User: The target is a MerR family transcriptional regulator from Bacillales.

Target sequence: MKISELSDHTGVSTRSIRYYEKKRLIKPSRTDNGYRVYEEQDIERVKAIQLFLDIGLKTDEIQPVIACGAIEPMDGDWNCADTAITLYEEQLLKTRQQMEQLENAQRHLKELIEFWRTVKDRQKRSHEQ

Starting minibinder: GEEEAKIREDIAYLQKQLRQTYELMMEVIREEPGTEEGKTFIAEYKQEMVETIQKIRNYEAKL

Computed backbone of the complex, before any changes:
């Protein structure tokens, strides 16, 4: 199939599909005229790349897992388990740190909003009197 | 109702798509901002983000 057909089947832009090829996450065949040809299994590969990106992995981090035969985050050769565990543990730690920072920011924003609502209510009551 | 929930679902999908596009563009910016290929990817990703934002706004107008 052509790149546009792969894009339609996956919901991924042709720009991103070309970037995935550049990052060696997918490898299309070529026609005699040099046009890219994708197979049905490339649909699943592009969808898997989206899942890896969704959990916060960068393309360079995805490449080693795919090189180990992973089609999706829960897939791969048993020989690659150490690579996958290390990568996912590092990403889990980053994700937990981001969650803590966002939770702290949310708490602080709620406190600031409540403070200024109280100030506004006091000023409104004083002005009405 | 059911139509409004579908619109919100479509918006959520587009917002996720926008975030992924931004992160990929940031990879290019960090790794090869000065190459002709890098400049092309950055420009194309910026355009994709504009298109996605416009689609989100069009869906929001239906609510």
């Amino acid at each position: 199939m052509k790149i546009s057909e792969l894009s339609d089947h996956t919901g991924v832009s042709t720009r991103s599909i070309r970037y995935y090829e550049k990052k060696r996450l997918i490898k299309p065949s070529r026609t005699d005229n040099g046009y890219r040809v994708y197979e049905e299994q490339d649909i699943e590969r592009v969808k898997a790349i989206q899942l890896f990106l969704d959990i916060g992995l960068k393309t360079d981090e995805i490449q080693p897992v795919i090189a180990c035969g992973a089609i999706e985050p829960m897939d791969g050769d048993w020989n690659c388990a150490d690579t996958a565990i290390t990568l996912y543990e590092e990403q889990l730690l980053k994700t937990r740190q981001q969650m803590e920072q966002l939770e702290n920011a949310q708490r602080h924003l709620k406190e600031l909003i409540e403070f200024w609502r109280t100030v506004k209510d006091r000023q409104k009551r004083s002005h009405e009197q | 109702g059911e139509e409004e929930a579908k619109i919100r679902e479509d918006i959520a999908y587009l917002q996720k798509q926008l975030r992924q596009t931004y992160e990929l563009m940031m990879e290019v910016i960090r790794e090869e901002p000065g190459t002709e290929e890098g400049k092309t990817f950055i420009a194309e990703y910026k355009q994709e983000m504009v298109e996605t934002i416009q689609k989100i706004r069009n869906y929001e107008a239906k609510l």

Reply: All structures and binding outcomes discussed here are computed by a model rather than measured.

User: The starting design is our reference. What happens with E37I in the binder?

Reply: The modelled interface deteriorates. E37, on the binder's second helix, lies against target K22 and forms a salt bridge with it. Isoleucine cannot pair with that charge, which may be why the candidate has no reliable placement on the target.

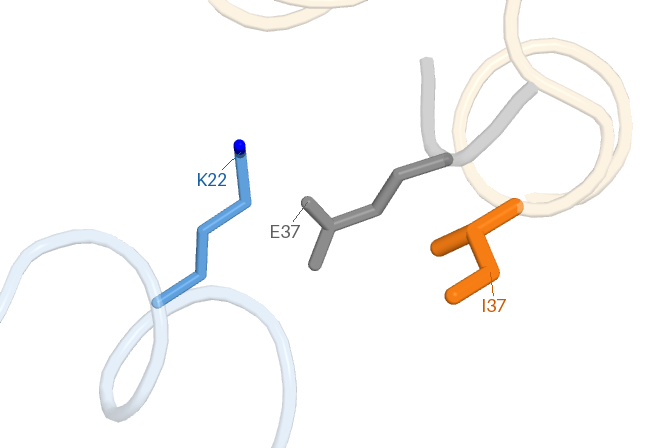
E37I beside target K22, with the old side chain gray, the new one orange and the target's residues blue. Each close-up shows one of several predicted models, with close polar atoms joined by dashes; the text follows the consensus of the predictions, so the two can differ.

User: What about V28T, on the first helix?

Reply: It is predicted to be damaging. Binder V28 rests against target Y19. Threonine is almost the same shape but replaces a methyl with a hydroxyl, so this spot probably prefers a nonpolar surface. The new contacts are unknown because the binding mode becomes uncertain.

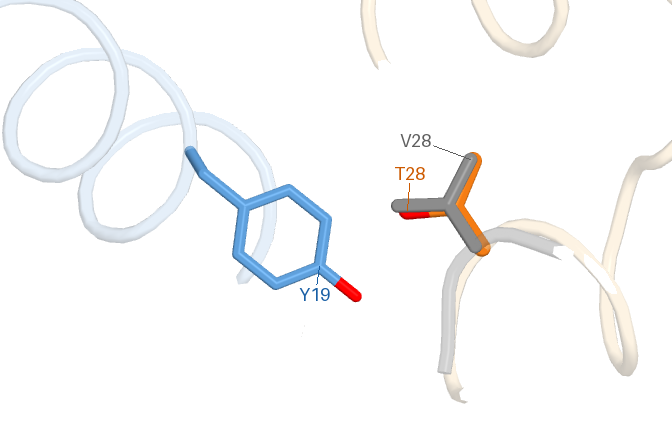
V28T with target Y19.

User: How does K16R fare?

Reply: It is predicted to be tolerated, with no real gain, so the reference stays. K16, on the binder's first helix, lies against target D54 and makes a salt bridge with it. Arginine keeps the positive charge but only grazes D54 here. Meanwhile, binder Q20 settles against target L53, perhaps offsetting the loss.

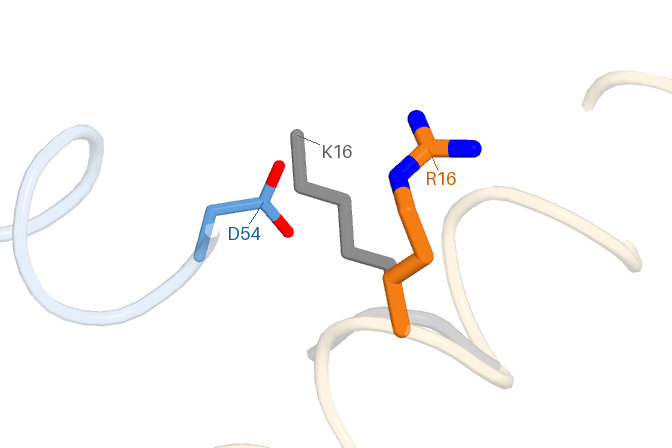
K16R with target D54.

User: And E32N, in the loop between the helices?

Reply: The modelled interaction gets weaker. Binder E32 forms a salt bridge with target K22, the same lysine that binder E37 engages. Asparagine is shorter and neutral, and the model cannot settle on a complex. Together with E37I, this suggests that K22 is best met by both acids.

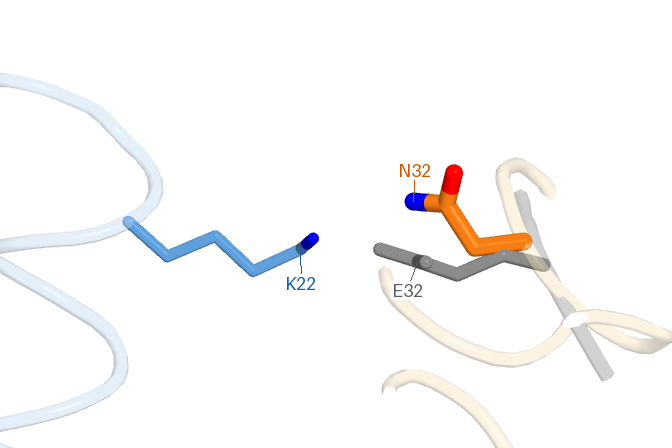
E32N with target K22.

User: What does E27F do?

Reply: The modelled interface deteriorates. E27, on the binder's first helix, hydrogen-bonds to target Y19 and to both the side chain and backbone of T59, while lying against K58 and T59. A phenyl ring can make none of those hydrogen bonds, a likely reason that no convincing arrangement emerges.

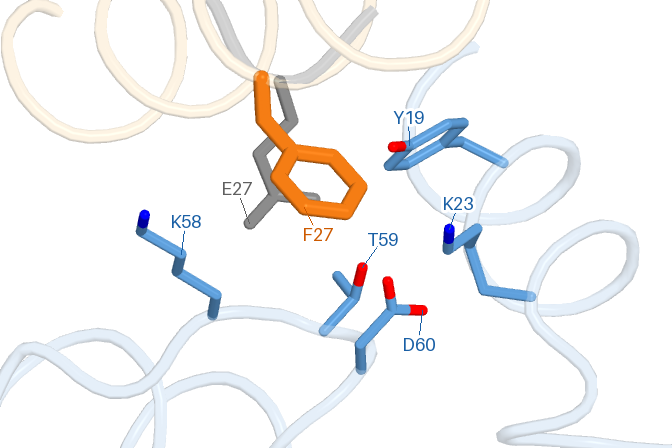
E27F, laid onto the earlier design's pose, with target Y19, K23, K58, T59 and D60.

User: What if E31 is shortened, with E31D?

Reply: The modelled interface is essentially unchanged, and the reference keeps E31. This glutamate, at the end of the binder's first helix, forms a salt bridge with target K23 but also sits near the like charge of target D60. Aspartate loses the bridge and remains near D60, so that bridge appears dispensable.

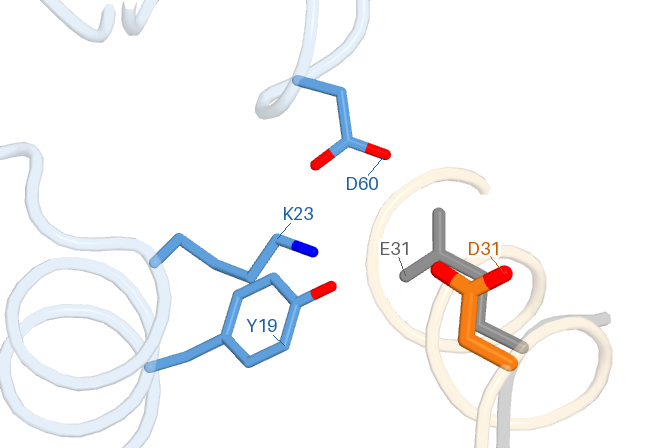
E31D with target Y19, K23 and D60.

User: And reversing a charge, with K16E?

Reply: That is predicted to be damaging. The mutation removes the binder's K16 salt bridge and would put an acid opposite target D54. Repulsion is a plausible cause, although the complex is too uncertain to show it.

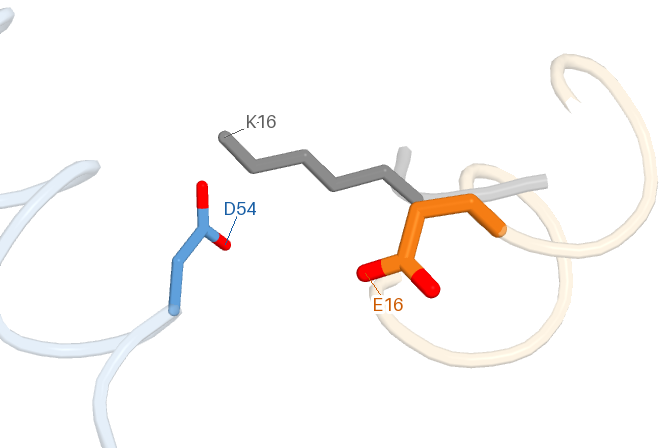
K16E with target D54.

User: How about Q20H?

Reply: The modelled interface improves. Q20, on the binder's first helix, only brushes target Q50, L53 and D54. Histidine lies against Q50 and L53 and hydrogen-bonds to D54. Its compact ring offers both a flat face and polar nitrogens, which seems to suit this partly nonpolar, partly polar patch. This candidate becomes the reference.

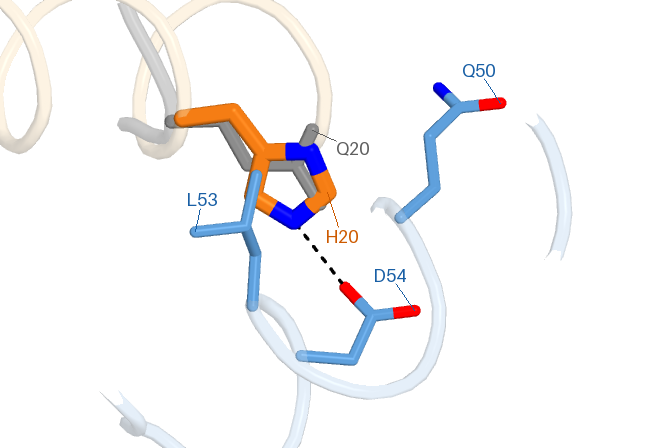
Q20H with target Q50, L53 and D54.

User: With H20 in place, what does E27S do?

Reply: The modelled interaction gets much weaker, and the binder's position is no longer well defined. Serine can hydrogen-bond, but it is probably too short to link target Y19 and T59 as binder E27 does, and it has no charge. Taken with E27F, this suggests the site needs both reach and hydrogen-bond acceptors.

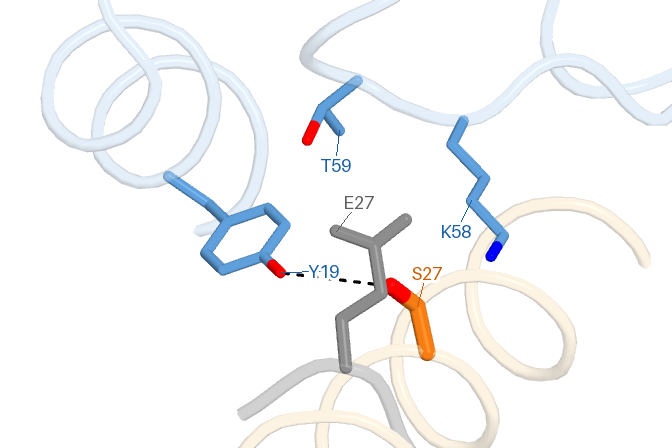
E27S with target Y19, K58 and T59.

User: What is the effect of E31M?

Reply: The modelled interface deteriorates, leaving no trustworthy complex to inspect. Methionine removes both the salt bridge to target K23 and the like charge near target D60. Since aspartate also loses the bridge and is tolerated, that loss alone is an unlikely explanation. Binder position 31 may simply prefer an acidic or polar group in these charged surroundings.

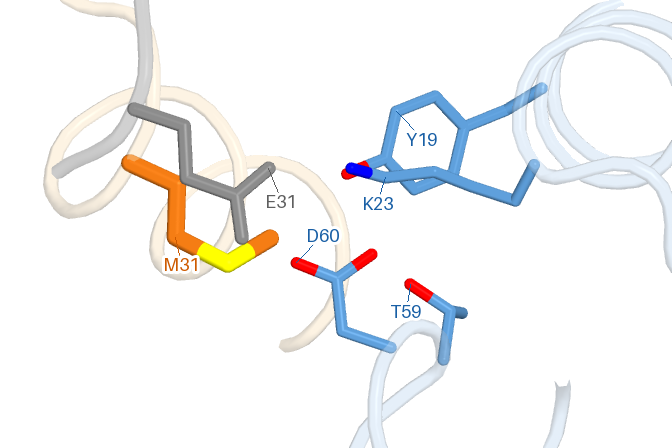
E31M with target Y19, K23, T59 and D60.

User: What about a larger ring, with H20W?

Reply: It is predicted to be damaging. Binder H20 fits against target Q50 and L53 while hydrogen-bonding to D54. Tryptophan may be too bulky to do the same, but its placement is uncertain, so crowding is only an inference.

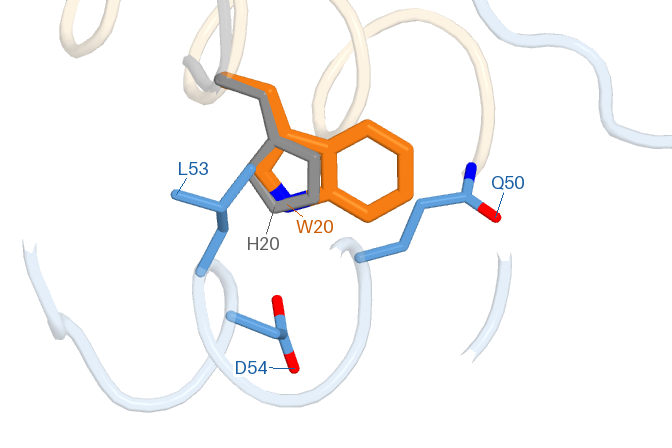
H20W with target Q50, L53 and D54.

User: How does K16R behave now that the reference carries H20?

Reply: This time the modelled interaction gets stronger. Arginine keeps the salt bridge to target D54, although it no longer lies against that residue as lysine does, and binder Y13 gains contact with target G11. The same mutation is neutral alongside binder Q20, so H20 may position the helix in a way that suits arginine. The reference now carries K16R/Q20H.

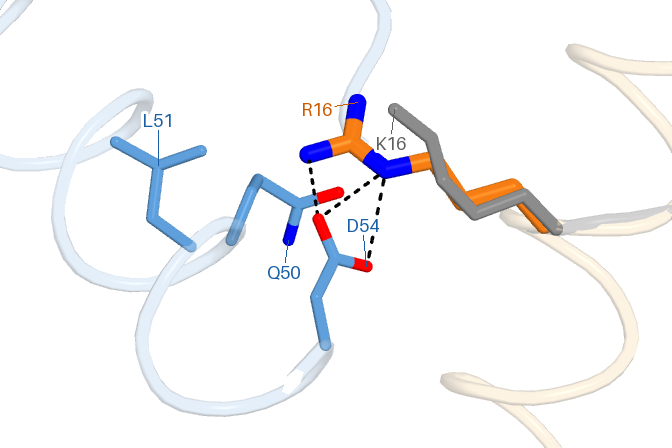
K16R with target Q50, L51 and D54.

User: What happens with Y45F, on the second helix?

Reply: The modelled interface improves greatly. Binder Y45 lies against target R15 and hydrogen-bonds to target S16. Phenylalanine gives up that bond but nestles against target R15, S16 and Y19. Removing the hydroxyl probably lets the ring seat more snugly. Nearby, the salt bridge to target R15 passes from binder E48 to binder E51. The reference becomes K16R/Q20H/Y45F.

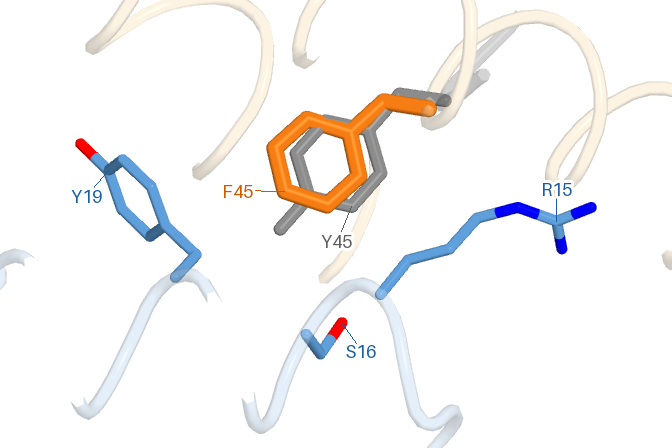
Y45F with target R15, S16 and Y19.

User: And F45H at that position?

Reply: It is predicted to be severely damaging, with no dependable binding mode. Histidine is smaller and more polar, so it probably cannot replace the contacts of binder F45 with target R15, S16 and Y19. Both alternatives with a polar group, tyrosine and histidine, fare much worse than phenylalanine in the predictions.

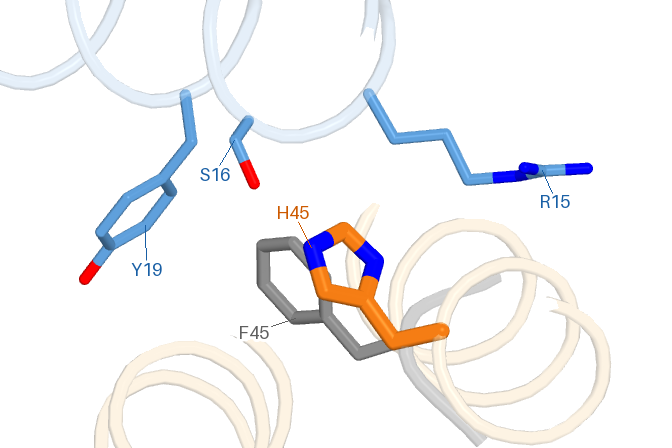
F45H with target R15, S16 and Y19.

User: What does H20V do?

Reply: The modelled interaction gets weaker. In the current reference, binder H20 hydrogen-bonds to target Q50 and D54 and lies against Q50 and L53. Valine retains only the L53 contact. Binder Y13 also loses its contacts with target G11, and binder E27 no longer rests on target K58. A new hydrogen bond from binder R19 to the backbone of target D54 apparently does not compensate.

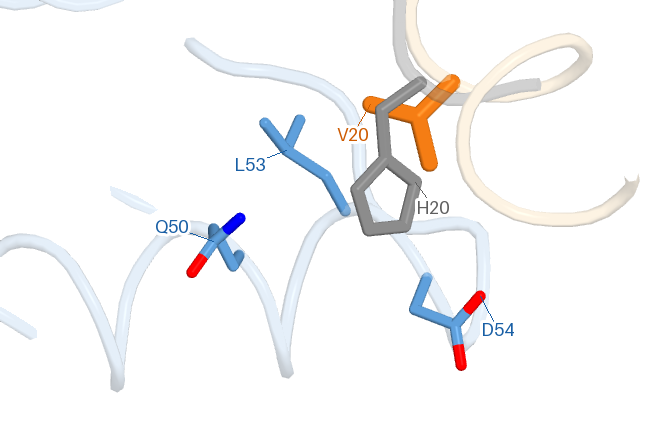
H20V with target Q50, L53 and D54.

User: And L24G?

Reply: The modelled interface deteriorates sharply. L24, on the binder's first helix, rests against target Y19, which glycine hardly reaches. The salt bridge from binder R16 to target D54 also disappears, as does the contact of binder E27 with target K58. Glycine probably leaves a gap and may loosen the helix, which would explain the losses farther away.

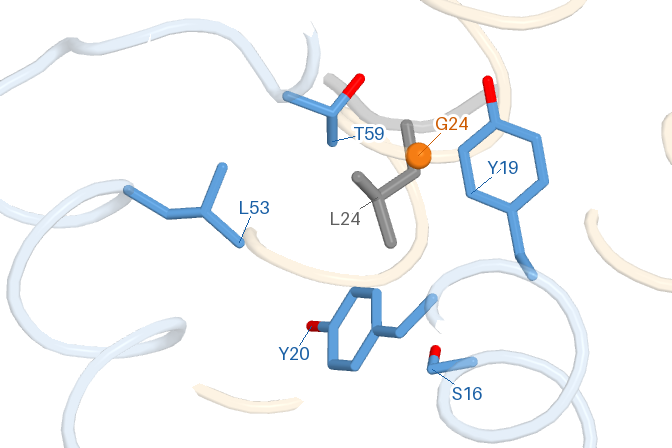
L24G with target S16, Y19, Y20, L53 and T59.

User: Which design is best overall?

Reply: The one carrying K16R/Q20H/Y45F. Its modelled interface is much improved over the start and is predicted with confidence.

Final sequence: GEEEAKIREDIAYLQRQLRHTYELMMEVIREEPGTEEGKTFIAEFKQEMVETIQKIRNYEAKL

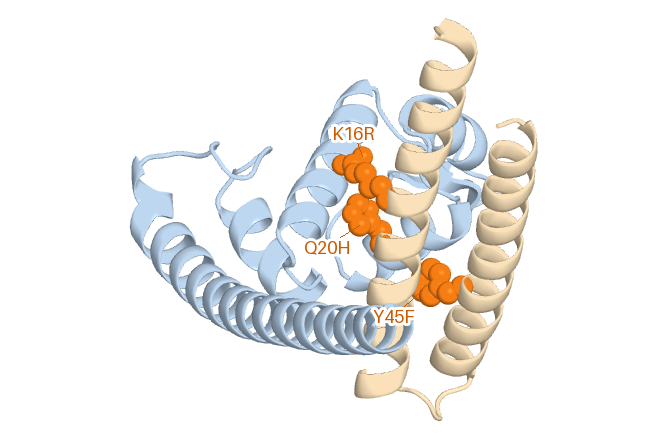
The whole final complex, with the target pale blue, the binder pale orange and the side chains that differ from the start shown as orange spheres.

User: What does this target want from a binder?

Reply: The predictions favor nonpolar side chains around target Y19: binder L24, V28 and F45, with F45 also covering target R15 and S16. Binder F41 joins this cluster, though no candidate tests it. Avoid removing the side chain at 24 or adding polar groups at 28 or 45.

Beside that cluster, the predictions favor glutamate at binder 27, to hydrogen-bond with target Y19 and T59, and at 32 and 37, to pair with target K22. Position 31 accepts either acid but not methionine. Binder E44, E48 and E51 meet the target's R15 and R18 region, but are also untested.

At target Q50, L53 and D54, the favored pairing is histidine at binder 20, which both packs and hydrogen-bonds, with arginine at 16, whose predicted advantage appears alongside that histidine. Avoid an acid at 16, and tryptophan or valine at 20.